# Mutating an antibody Fv against a Psychroflexus acyl carrier protein

The target is an acyl carrier protein from Psychroflexus: MKDKLIEEFKDILELEDETIEAESNFRDYDDWDSIAALSVMAYLDSEFNFSIKAEDFKQINTINQLVALMNKNA

The starting design is an antibody Fv with heavy and light variable domains: VH: QVQLQESGGDLVKPGGSLRLSCAASGFTYSDSKENWVRQAPGKGLEWLSSIDTLIDRINYADSVKGRFTISRDNAKNSLYLQMNSLRAEDTAVYYCARRDLSIYDPEPKEYWGQGTLVTVSS VL: QSALTQPPSASGSPGQSVTISCTGTSSEMGSDVYLSWYQQHPGKAPKLMIYEVSKRPSGVPDRFSGSKSGNTASLTVSGLQAEDEADYFCSSRNSKSLQVFGGGTKLTVL

The predicted pose of the binder on its target:
């Protein structure tokens, strides 16, 4: 789960030569925007059958927080 | 059906202030990205500012930062642009534009108003 | 000033094809997701014609097509019709994630 999310965030944020740390605030990346947010939310639904509400997603800043939310509601 | 209508364009002197409104009709509850874009007479399009409800972000172009303030009233489904310290180069038609944000529609639904004219002249 | 470079004008006869170019820096043109084309008729608001380099919204004829090679995007209008006479703007996102427009191309149908 976590490794797949890291690769997907890396792809969405266009981090060709670097990876994103699961503890990093992904909202601080220059490429973070509403299209990136929609892409992540769609990925959770398609890959993990996890339908996150926009309100709940707005409270998430790191991949570790996202994994914790998904595990709590799995 | 969503329609956008700008209002508040007027003739104003340099240094003055003006508030533009953009009323949306055709009710929707989705998150959105809403923008102000202007076009000076005979010139191209210039993006000015956006408000994005999905990621809670407001952005401004360098040309207007510190002088213009974007805001939204969710109850009235309206977007605003407060323009202060107006200059002659701010003379333009001002458009509002809206993109609805939803994972269930892969095609962007983008809407534009008809524009409102702002003239800054002595 | 516009961030993206377009020719100021283009022309073609009915039935012909015309291609309009749009060139930016590598940071402006590095992402396909935000590369869009707009059509604007006189006195009207812009209309989205192409998004994500080459995708057409519903209702846009397939004679409008888009492509990108390196830092140059292209809009091709095939089978030119009189109603295609308009201004065309490319749009992308700069390194600060802000929207930018090209200077526009006036397309004349002869």

Residues are numbered sequentially along each chain, not by an antibody numbering scheme. All structures and outcomes here are computed predictions, with no measured affinity behind them.

The site centers on a target loop, Asp30, Asp31, Trp32 and Asp33, and the helical surface after it, which displays Ser34, Ile35, Ala37, Leu38, Met41 and Ala42. Lys58 lies on another helical stretch. In the starting model, heavy-chain CDR-H2 and CDR-H3 cover much of this surface, CDR-H1 reaches Lys58, and the light chain meets Ile35 and the aspartates.

Each candidate is built on the template, the best design so far, and compared with it.

## Light-chain Ser97→Lys

The predicted effect of light-chain Ser97→Lys is positive. In CDR-L3, the serine donates a hydrogen bond to the backbone of target Asp30, whereas the lysine forms a salt bridge with target Asp31. A long, positively charged side chain plausibly suits this acidic loop better than a short, neutral one. The candidate becomes the template.

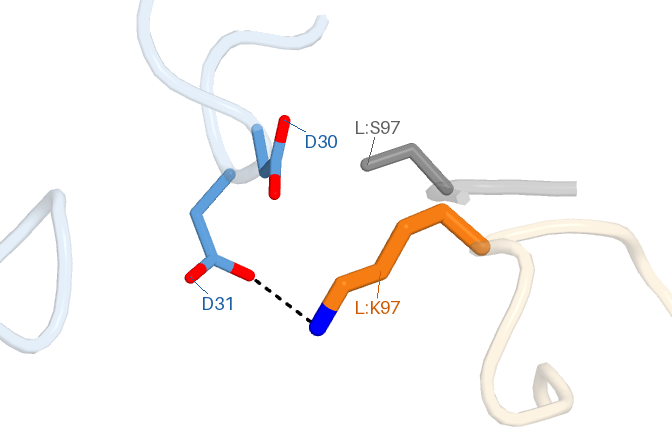
Light-chain Ser97→Lys is shown beside target Asp30 and Asp31, with the old side chain gray, the new one orange and the target's residues blue. Throughout, dashed lines are the polar contacts of just the one model drawn; the text goes by what most predictions agree on, which may be fewer bonds.

## Heavy-chain Leu54→Ile + Ile55→Lys + Arg99→Tyr

Heavy-chain Leu54→Ile + Ile55→Lys + Arg99→Tyr is far inferior by the score. In the template's CDR-H2, Leu54 rests against target Ser34, Ala37 and Leu38, and Ile55 against target Trp32 and Asp33. Arg99, in CDR-H3, only grazes target Ile35.

The candidate has no reliable docked arrangement, so its contacts are unknown. Reshaping one hydrophobic side chain and charging its neighbor may spoil the packing, but no single mutation can be blamed. The template stays.

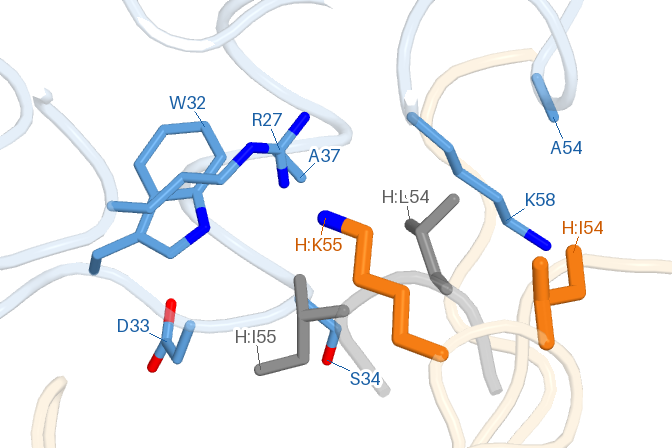
Heavy-chain Leu54→Ile and Ile55→Lys are laid onto the template's pose near target Trp32, Asp33, Ser34 and Ala37.

## Light-chain Gly30→Lys + Asn94→Asp

With light-chain Gly30→Lys + Asn94→Asp, the candidate is superior by the score. Gly30 in CDR-L1 has no steady target contact, while the new lysine reaches a salt bridge with Glu14 on a target loop. Position 94 in CDR-L3 makes no lasting contact as either residue.

The added charge pair is a plausible explanation, although neither mutation is tested alone. Both are carried forward.

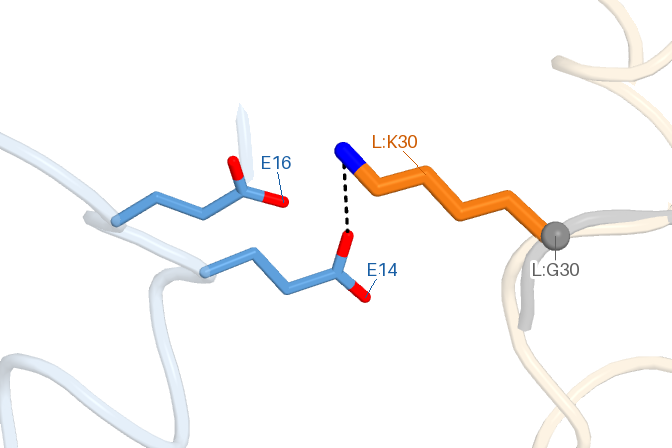
Light-chain Gly30→Lys is shown with target Glu14 and Glu16.

## Heavy-chain Leu54→Phe + Ile55→Leu + Arg57→Lys

Heavy-chain Leu54→Phe + Ile55→Leu + Arg57→Lys has a strongly negative predicted effect. In the template, Leu54 and Ile55 together cover target Trp32, Asp33, Ser34, Ala37 and Leu38, and Arg57 hydrogen-bonds to the backbone of target Trp32.

Each mutation preserves the general chemistry, yet the complex can no longer be modelled with confidence. Shape may therefore matter here: phenylalanine is bulkier than leucine, leucine branches differently from isoleucine, and lysine lacks arginine's flat hydrogen-bonding group. None is kept.

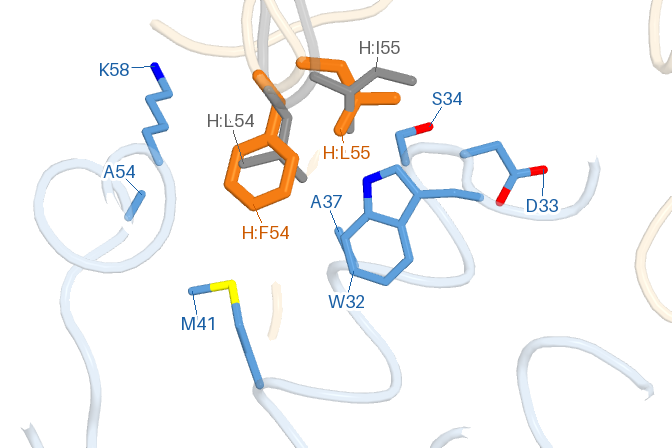
Heavy-chain Leu54→Phe and Ile55→Leu appear with target residues including Trp32, Ser34, Ala37 and Met41.

## Heavy-chain Asp52→Lys + Arg57→Tyr + Leu101→Phe

The score falls steeply for heavy-chain Asp52→Lys + Arg57→Tyr + Leu101→Phe. The template's Asp52, in CDR-H2, hydrogen-bonds to target Ser34, and Leu101, in CDR-H3, lies against target Ser34 and Leu38. Arg57 holds the target backbone at Trp32.

No dependable binding mode emerges. Reversing a charge and adding a ring around the same target serine could both be disruptive, but their effects cannot be separated from each other or from the change at position 57. The template is unchanged.

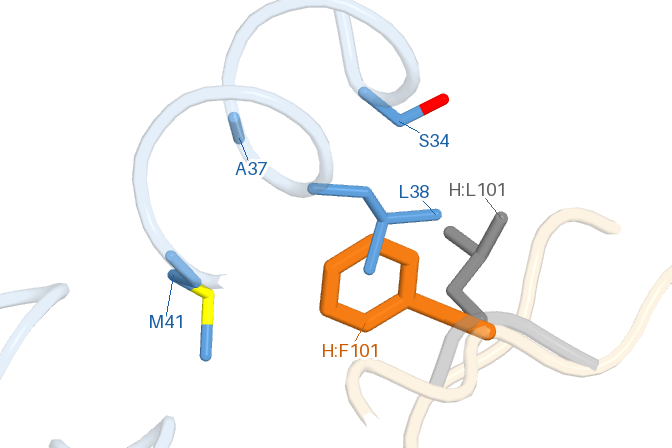
Heavy-chain Leu101→Phe is laid onto the template's pose beside target Ser34, Ala37, Leu38 and Met41.

## Light-chain Val33→Leu

Light-chain Val33→Leu is inferior by the score. Valine and leucine both touch target Ile35 from CDR-L1, so the contacts do not explain the decline. The smaller valine may simply fit the space or the loop conformation better, and it is retained.

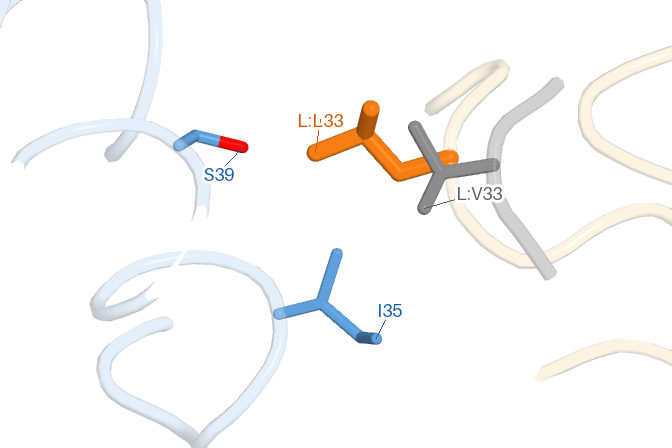
Light-chain Val33→Leu is shown near target Ile35 and Ser39.

## Light-chain Tyr34→Leu

For light-chain Tyr34→Leu, the predicted effect is negative. This CDR-L1 tyrosine hydrogen-bonds to target Asp33 and packs against both Asp33 and Ile35. Leucine keeps no steady target contact. Light-chain Arg93 also loses its salt bridge with target Asp31, although light-chain Lys97 gains some packing against that residue.

A ring tipped with a hydroxyl seems well suited to a spot where a hydrophobic residue adjoins an acidic one. Tyrosine stays.

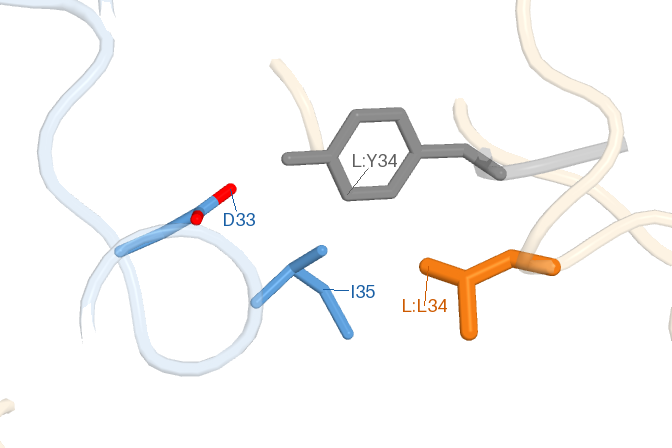
Light-chain Tyr34→Leu is shown with target Asp33 and Ile35.

## Heavy-chain Thr53→Ile + light-chain Tyr34→Thr

Combining heavy-chain Thr53→Ile + light-chain Tyr34→Thr gives a far inferior score. In the template, Thr53 of CDR-H2 makes a backbone hydrogen bond with target Lys58, while Tyr34 engages target Asp33 and Ile35.

The candidate's placement on the target is uncertain. Threonine has a hydroxyl but is probably too short to stand in for tyrosine, and the isoleucine may add a cost of its own. Both mutations are dropped.

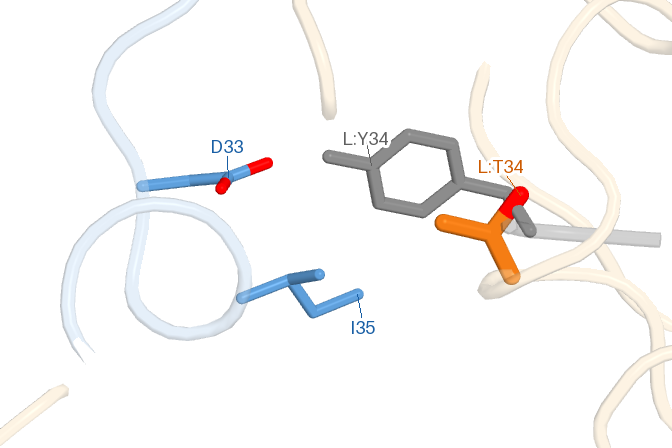
Light-chain Tyr34→Thr appears beside target Asp33 and Ile35.

## Heavy-chain Asp52→Ser

On its own, heavy-chain Asp52→Ser has a large negative predicted effect. Serine still hydrogen-bonds to target Ser34, but the surrounding contacts shift. Heavy-chain Leu54 leaves target Ser34 and picks up Met41. Target Lys58 loses its salt bridge with heavy-chain Asp31 and instead touches and pairs with heavy-chain Asp56.

This suggests that the carboxylate of Asp52 helps position CDR-H2 on the target, a job that a hydrogen bond alone may not do. The template keeps aspartate.

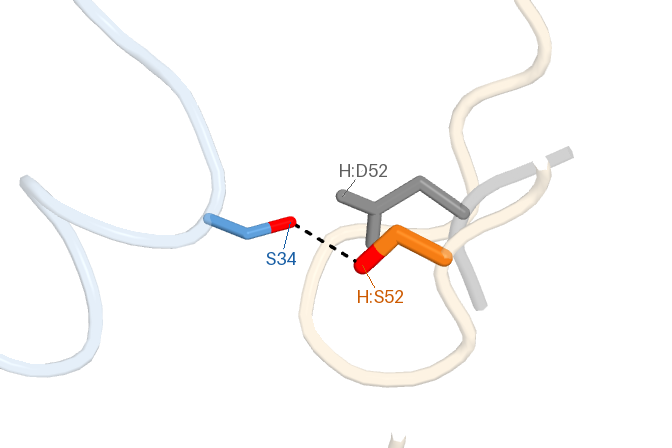
Heavy-chain Asp52→Ser is shown with target Ser34.

## Heavy-chain Ile55→Arg

Heavy-chain Ile55→Arg is far inferior by the score. Isoleucine nestles against target Trp32, Asp33 and Ser34, whereas the arginine candidate finds no convincing pose.

Despite the nearby aspartates, this position appears to need compact hydrophobic packing more than positive charge. That reading also fits the earlier combination containing lysine here. Isoleucine is retained.

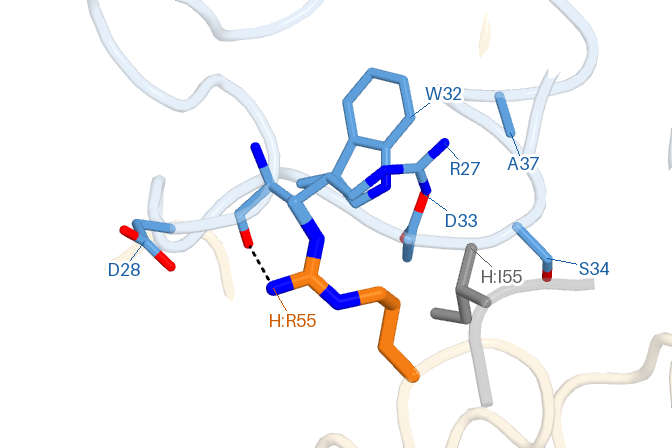
Heavy-chain Ile55→Arg is shown among target residues including Arg27, Asp28, Trp32, Asp33 and Ser34.

## Heavy-chain Tyr29→Ala + Asp31→Glu + Glu34→Ser

The predicted effect of heavy-chain Tyr29→Ala + Asp31→Glu + Glu34→Ser is positive. All three lie in CDR-H1. Glutamate at position 31 preserves the aspartate's salt bridge with target Lys58 and adds packing against target Ala54. Heavy-chain positions 29 and 34 have no steady target contact before or after.

Glutamate's extra methylene may give a more comfortable reach, but the other mutations could contribute by reshaping the loop. All three enter the template.

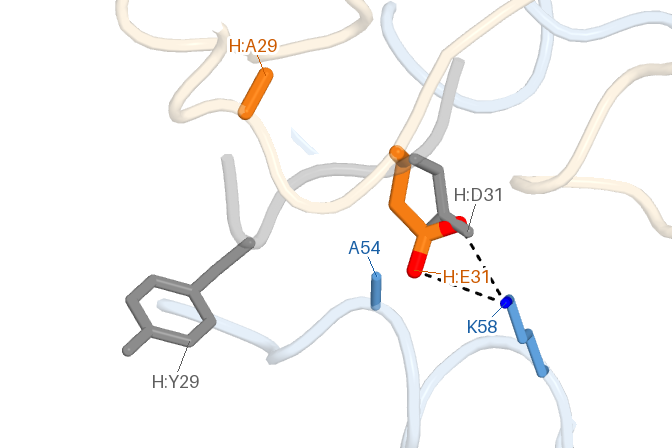
Heavy-chain Asp31→Glu and Tyr29→Ala are shown with target Ala54 and Lys58.

## Heavy-chain Ser30→Asp + Ser32→Tyr + light-chain Ser31→Asn

Heavy-chain Ser30→Asp + Ser32→Tyr + light-chain Ser31→Asn leaves the score about level. Neither CDR-H1 position holds a contact with the target in either design. In CDR-L1, asparagine keeps the serine's hydrogen bond to target Glu14 and also packs against it.

Heavy-chain Arg57 gains a hydrogen bond to the backbone of target Arg27. The salt bridge from light-chain Lys30 to target Glu14, absent from the current template's model, reappears. These extra contacts bring no clear predicted benefit, and the template stands.

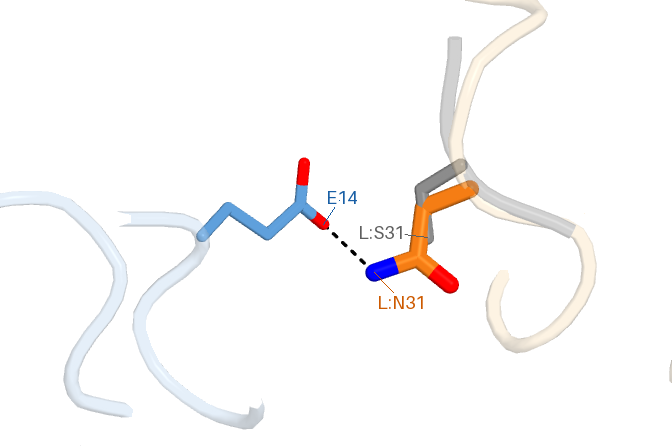
Light-chain Ser31→Asn is shown beside target Glu14.

## Heavy-chain Ile55→Val + Arg57→Tyr + light-chain Ser31→Gly

The predicted effect is roughly neutral for heavy-chain Ile55→Val + Arg57→Tyr + light-chain Ser31→Gly. Valine keeps isoleucine's contacts with target Trp32, Asp33 and Ser34, perhaps because both are hydrophobic and beta-branched. Tyrosine preserves arginine's packing and backbone hydrogen bond at target Trp32, and also touches Asp33.

Glycine gives up the hydrogen bond to target Glu14, while light-chain Lys30 again pairs with that residue. Light-chain Tyr34 loses its packing against target Asp33. Gains and losses may cancel, but heavy-chain position 57 appears not to require a positive charge in this setting. The mutations are not adopted.

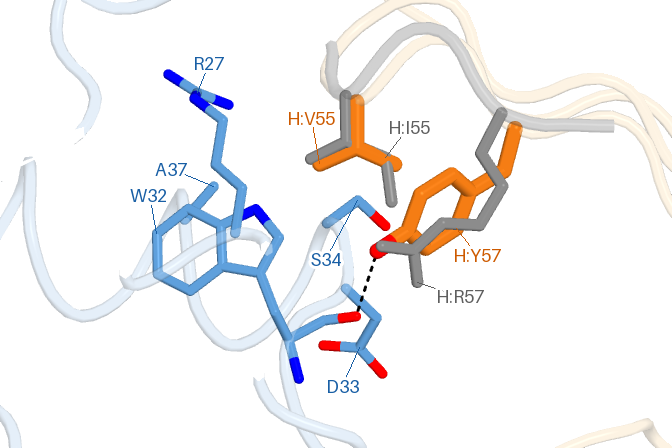
Heavy-chain Ile55→Val and Arg57→Tyr appear with target Arg27, Trp32, Asp33, Ser34 and Ala37.

## Heavy-chain Thr53→His + Leu54→His + Ser102→Leu

By the score, heavy-chain Thr53→His + Leu54→His + Ser102→Leu is far inferior. The template's Thr53 makes its backbone hydrogen bond with target Lys58, Leu54 covers target Ser34, Ala37 and Leu38, and Ser102 of CDR-H3 just brushes target Leu38.

The candidate cannot be placed reliably. Polar rings may fit poorly against this largely hydrophobic surface, and the added leucine may crowd it. The template stays.

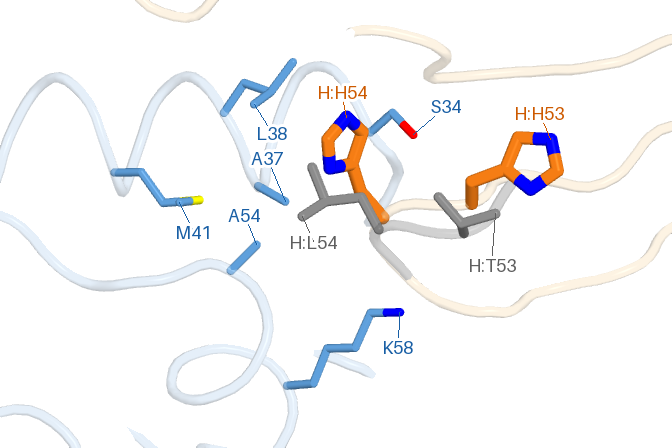
Heavy-chain Leu54→His and Thr53→His are shown with target residues including Ser34, Ala37, Leu38 and Lys58.

## Heavy-chain Lys33→Ser + Asp52→Ser + Leu101→Asp

A sharply negative effect is predicted for heavy-chain Lys33→Ser + Asp52→Ser + Leu101→Asp. All three original residues meet target Ser34: Lys33 of CDR-H1 only lightly, Asp52 through a hydrogen bond, and Leu101 through packing that extends to target Leu38.

The modelled complex is too uncertain to yield contacts. Asp52→Ser is already costly alone, and placing a carboxylate against target Leu38 probably adds to the cost. None is carried forward.

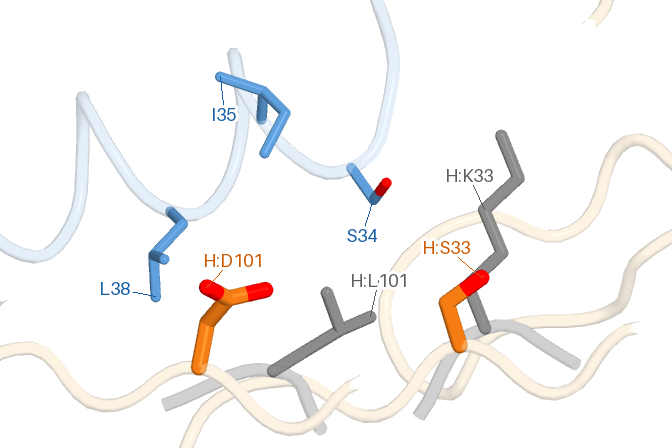
Heavy-chain Leu101→Asp and Lys33→Ser are shown near target Ser34, Ile35 and Leu38.

## Heavy-chain Leu101→Asn + Ser102→Pro

Heavy-chain Leu101→Asn + Ser102→Pro scores far below the template. Asparagine still touches target Leu38 but loses leucine's contact with Ser34, and proline loses the serine's slight contact with target Leu38. Further along CDR-H3, heavy-chain Ile103 leaves target Ala42, while heavy-chain Tyr104 gains contact with target Asp45.

A polar side chain on a hydrophobic patch and a proline-constrained backbone could each unsettle the loop. The template is kept.

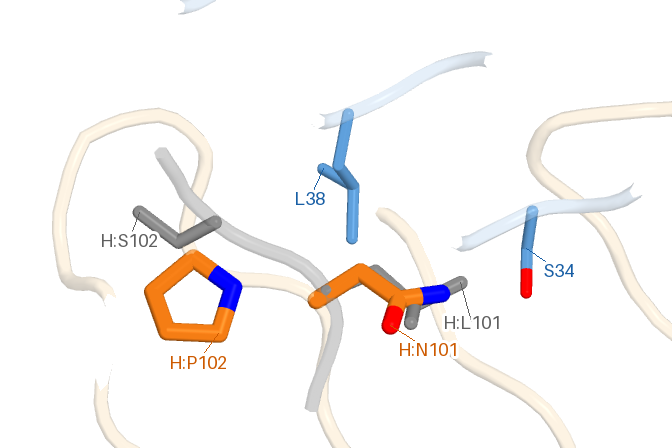
Heavy-chain Leu101→Asn and Ser102→Pro are shown with target Ser34 and Leu38.

## The resulting design

The best design overall has this sequence: VH: QVQLQESGGDLVKPGGSLRLSCAASGFTASESKSNWVRQAPGKGLEWLSSIDTLIDRINYADSVKGRFTISRDNAKNSLYLQMNSLRAEDTAVYYCARRDLSIYDPEPKEYWGQGTLVTVSS VL: QSALTQPPSASGSPGQSVTISCTGTSSEMKSDVYLSWYQQHPGKAPKLMIYEVSKRPSGVPDRFSGSKSGNTASLTVSGLQAEDEADYFCSSRDSKKLQVFGGGTKLTVL

It carries heavy-chain Tyr29→Ala + Asp31→Glu + Glu34→Ser and light-chain Gly30→Lys + Asn94→Asp + Ser97→Lys. It is far superior to the starting design by the score, and its interface is predicted with confidence.

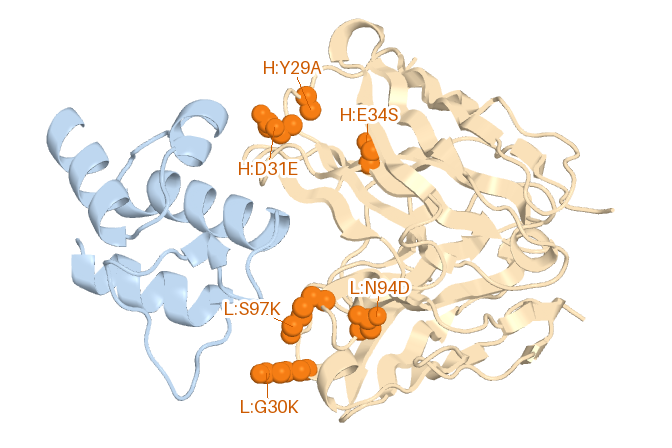
The whole final complex is shown with the target pale blue, the binder pale orange and the side chains that differ from the start as orange spheres.

## What the predictions favor for this target

At the center, the predictions favor keeping aliphatic side chains of the right shape. Heavy-chain Leu54 and Leu101 cover target Ser34 and Leu38, and heavy-chain Ile103, which is never varied, spans Leu38, Met41, Ala42 and Asp45. Heavy-chain position 55 suits isoleucine, or in one combination valine, against target Trp32. Light-chain position 33 prefers valine to leucine against target Ile35.

Specific polar groups accompany this packing: the carboxylate of heavy-chain Asp52 at target Ser34, and the ring and hydroxyl of light-chain Tyr34 at target Asp33. Heavy-chain Arg57 bonds to the target backbone at Trp32, a role tyrosine can also fill.

The predicted gains come with changes around this center, where complementary charges are favored. Light-chain Arg93 and Lys97 meet the target's acidic loop, and heavy-chain Glu31 meets target Lys58, helped by the backbone hydrogen bond of heavy-chain Thr53. Target Glu14 takes a hydrogen bond from light-chain Ser31 in the final model, while its salt bridge with light-chain Lys30 appears only in some models.

The predictions argue against a long, charged residue at heavy-chain position 55, replacing heavy-chain Asp52, or shortening light-chain Tyr34. Every candidate that alters heavy-chain Thr53, Leu54 or Leu101 also scores far worse, though always with other mutations present, so these are safest left in place.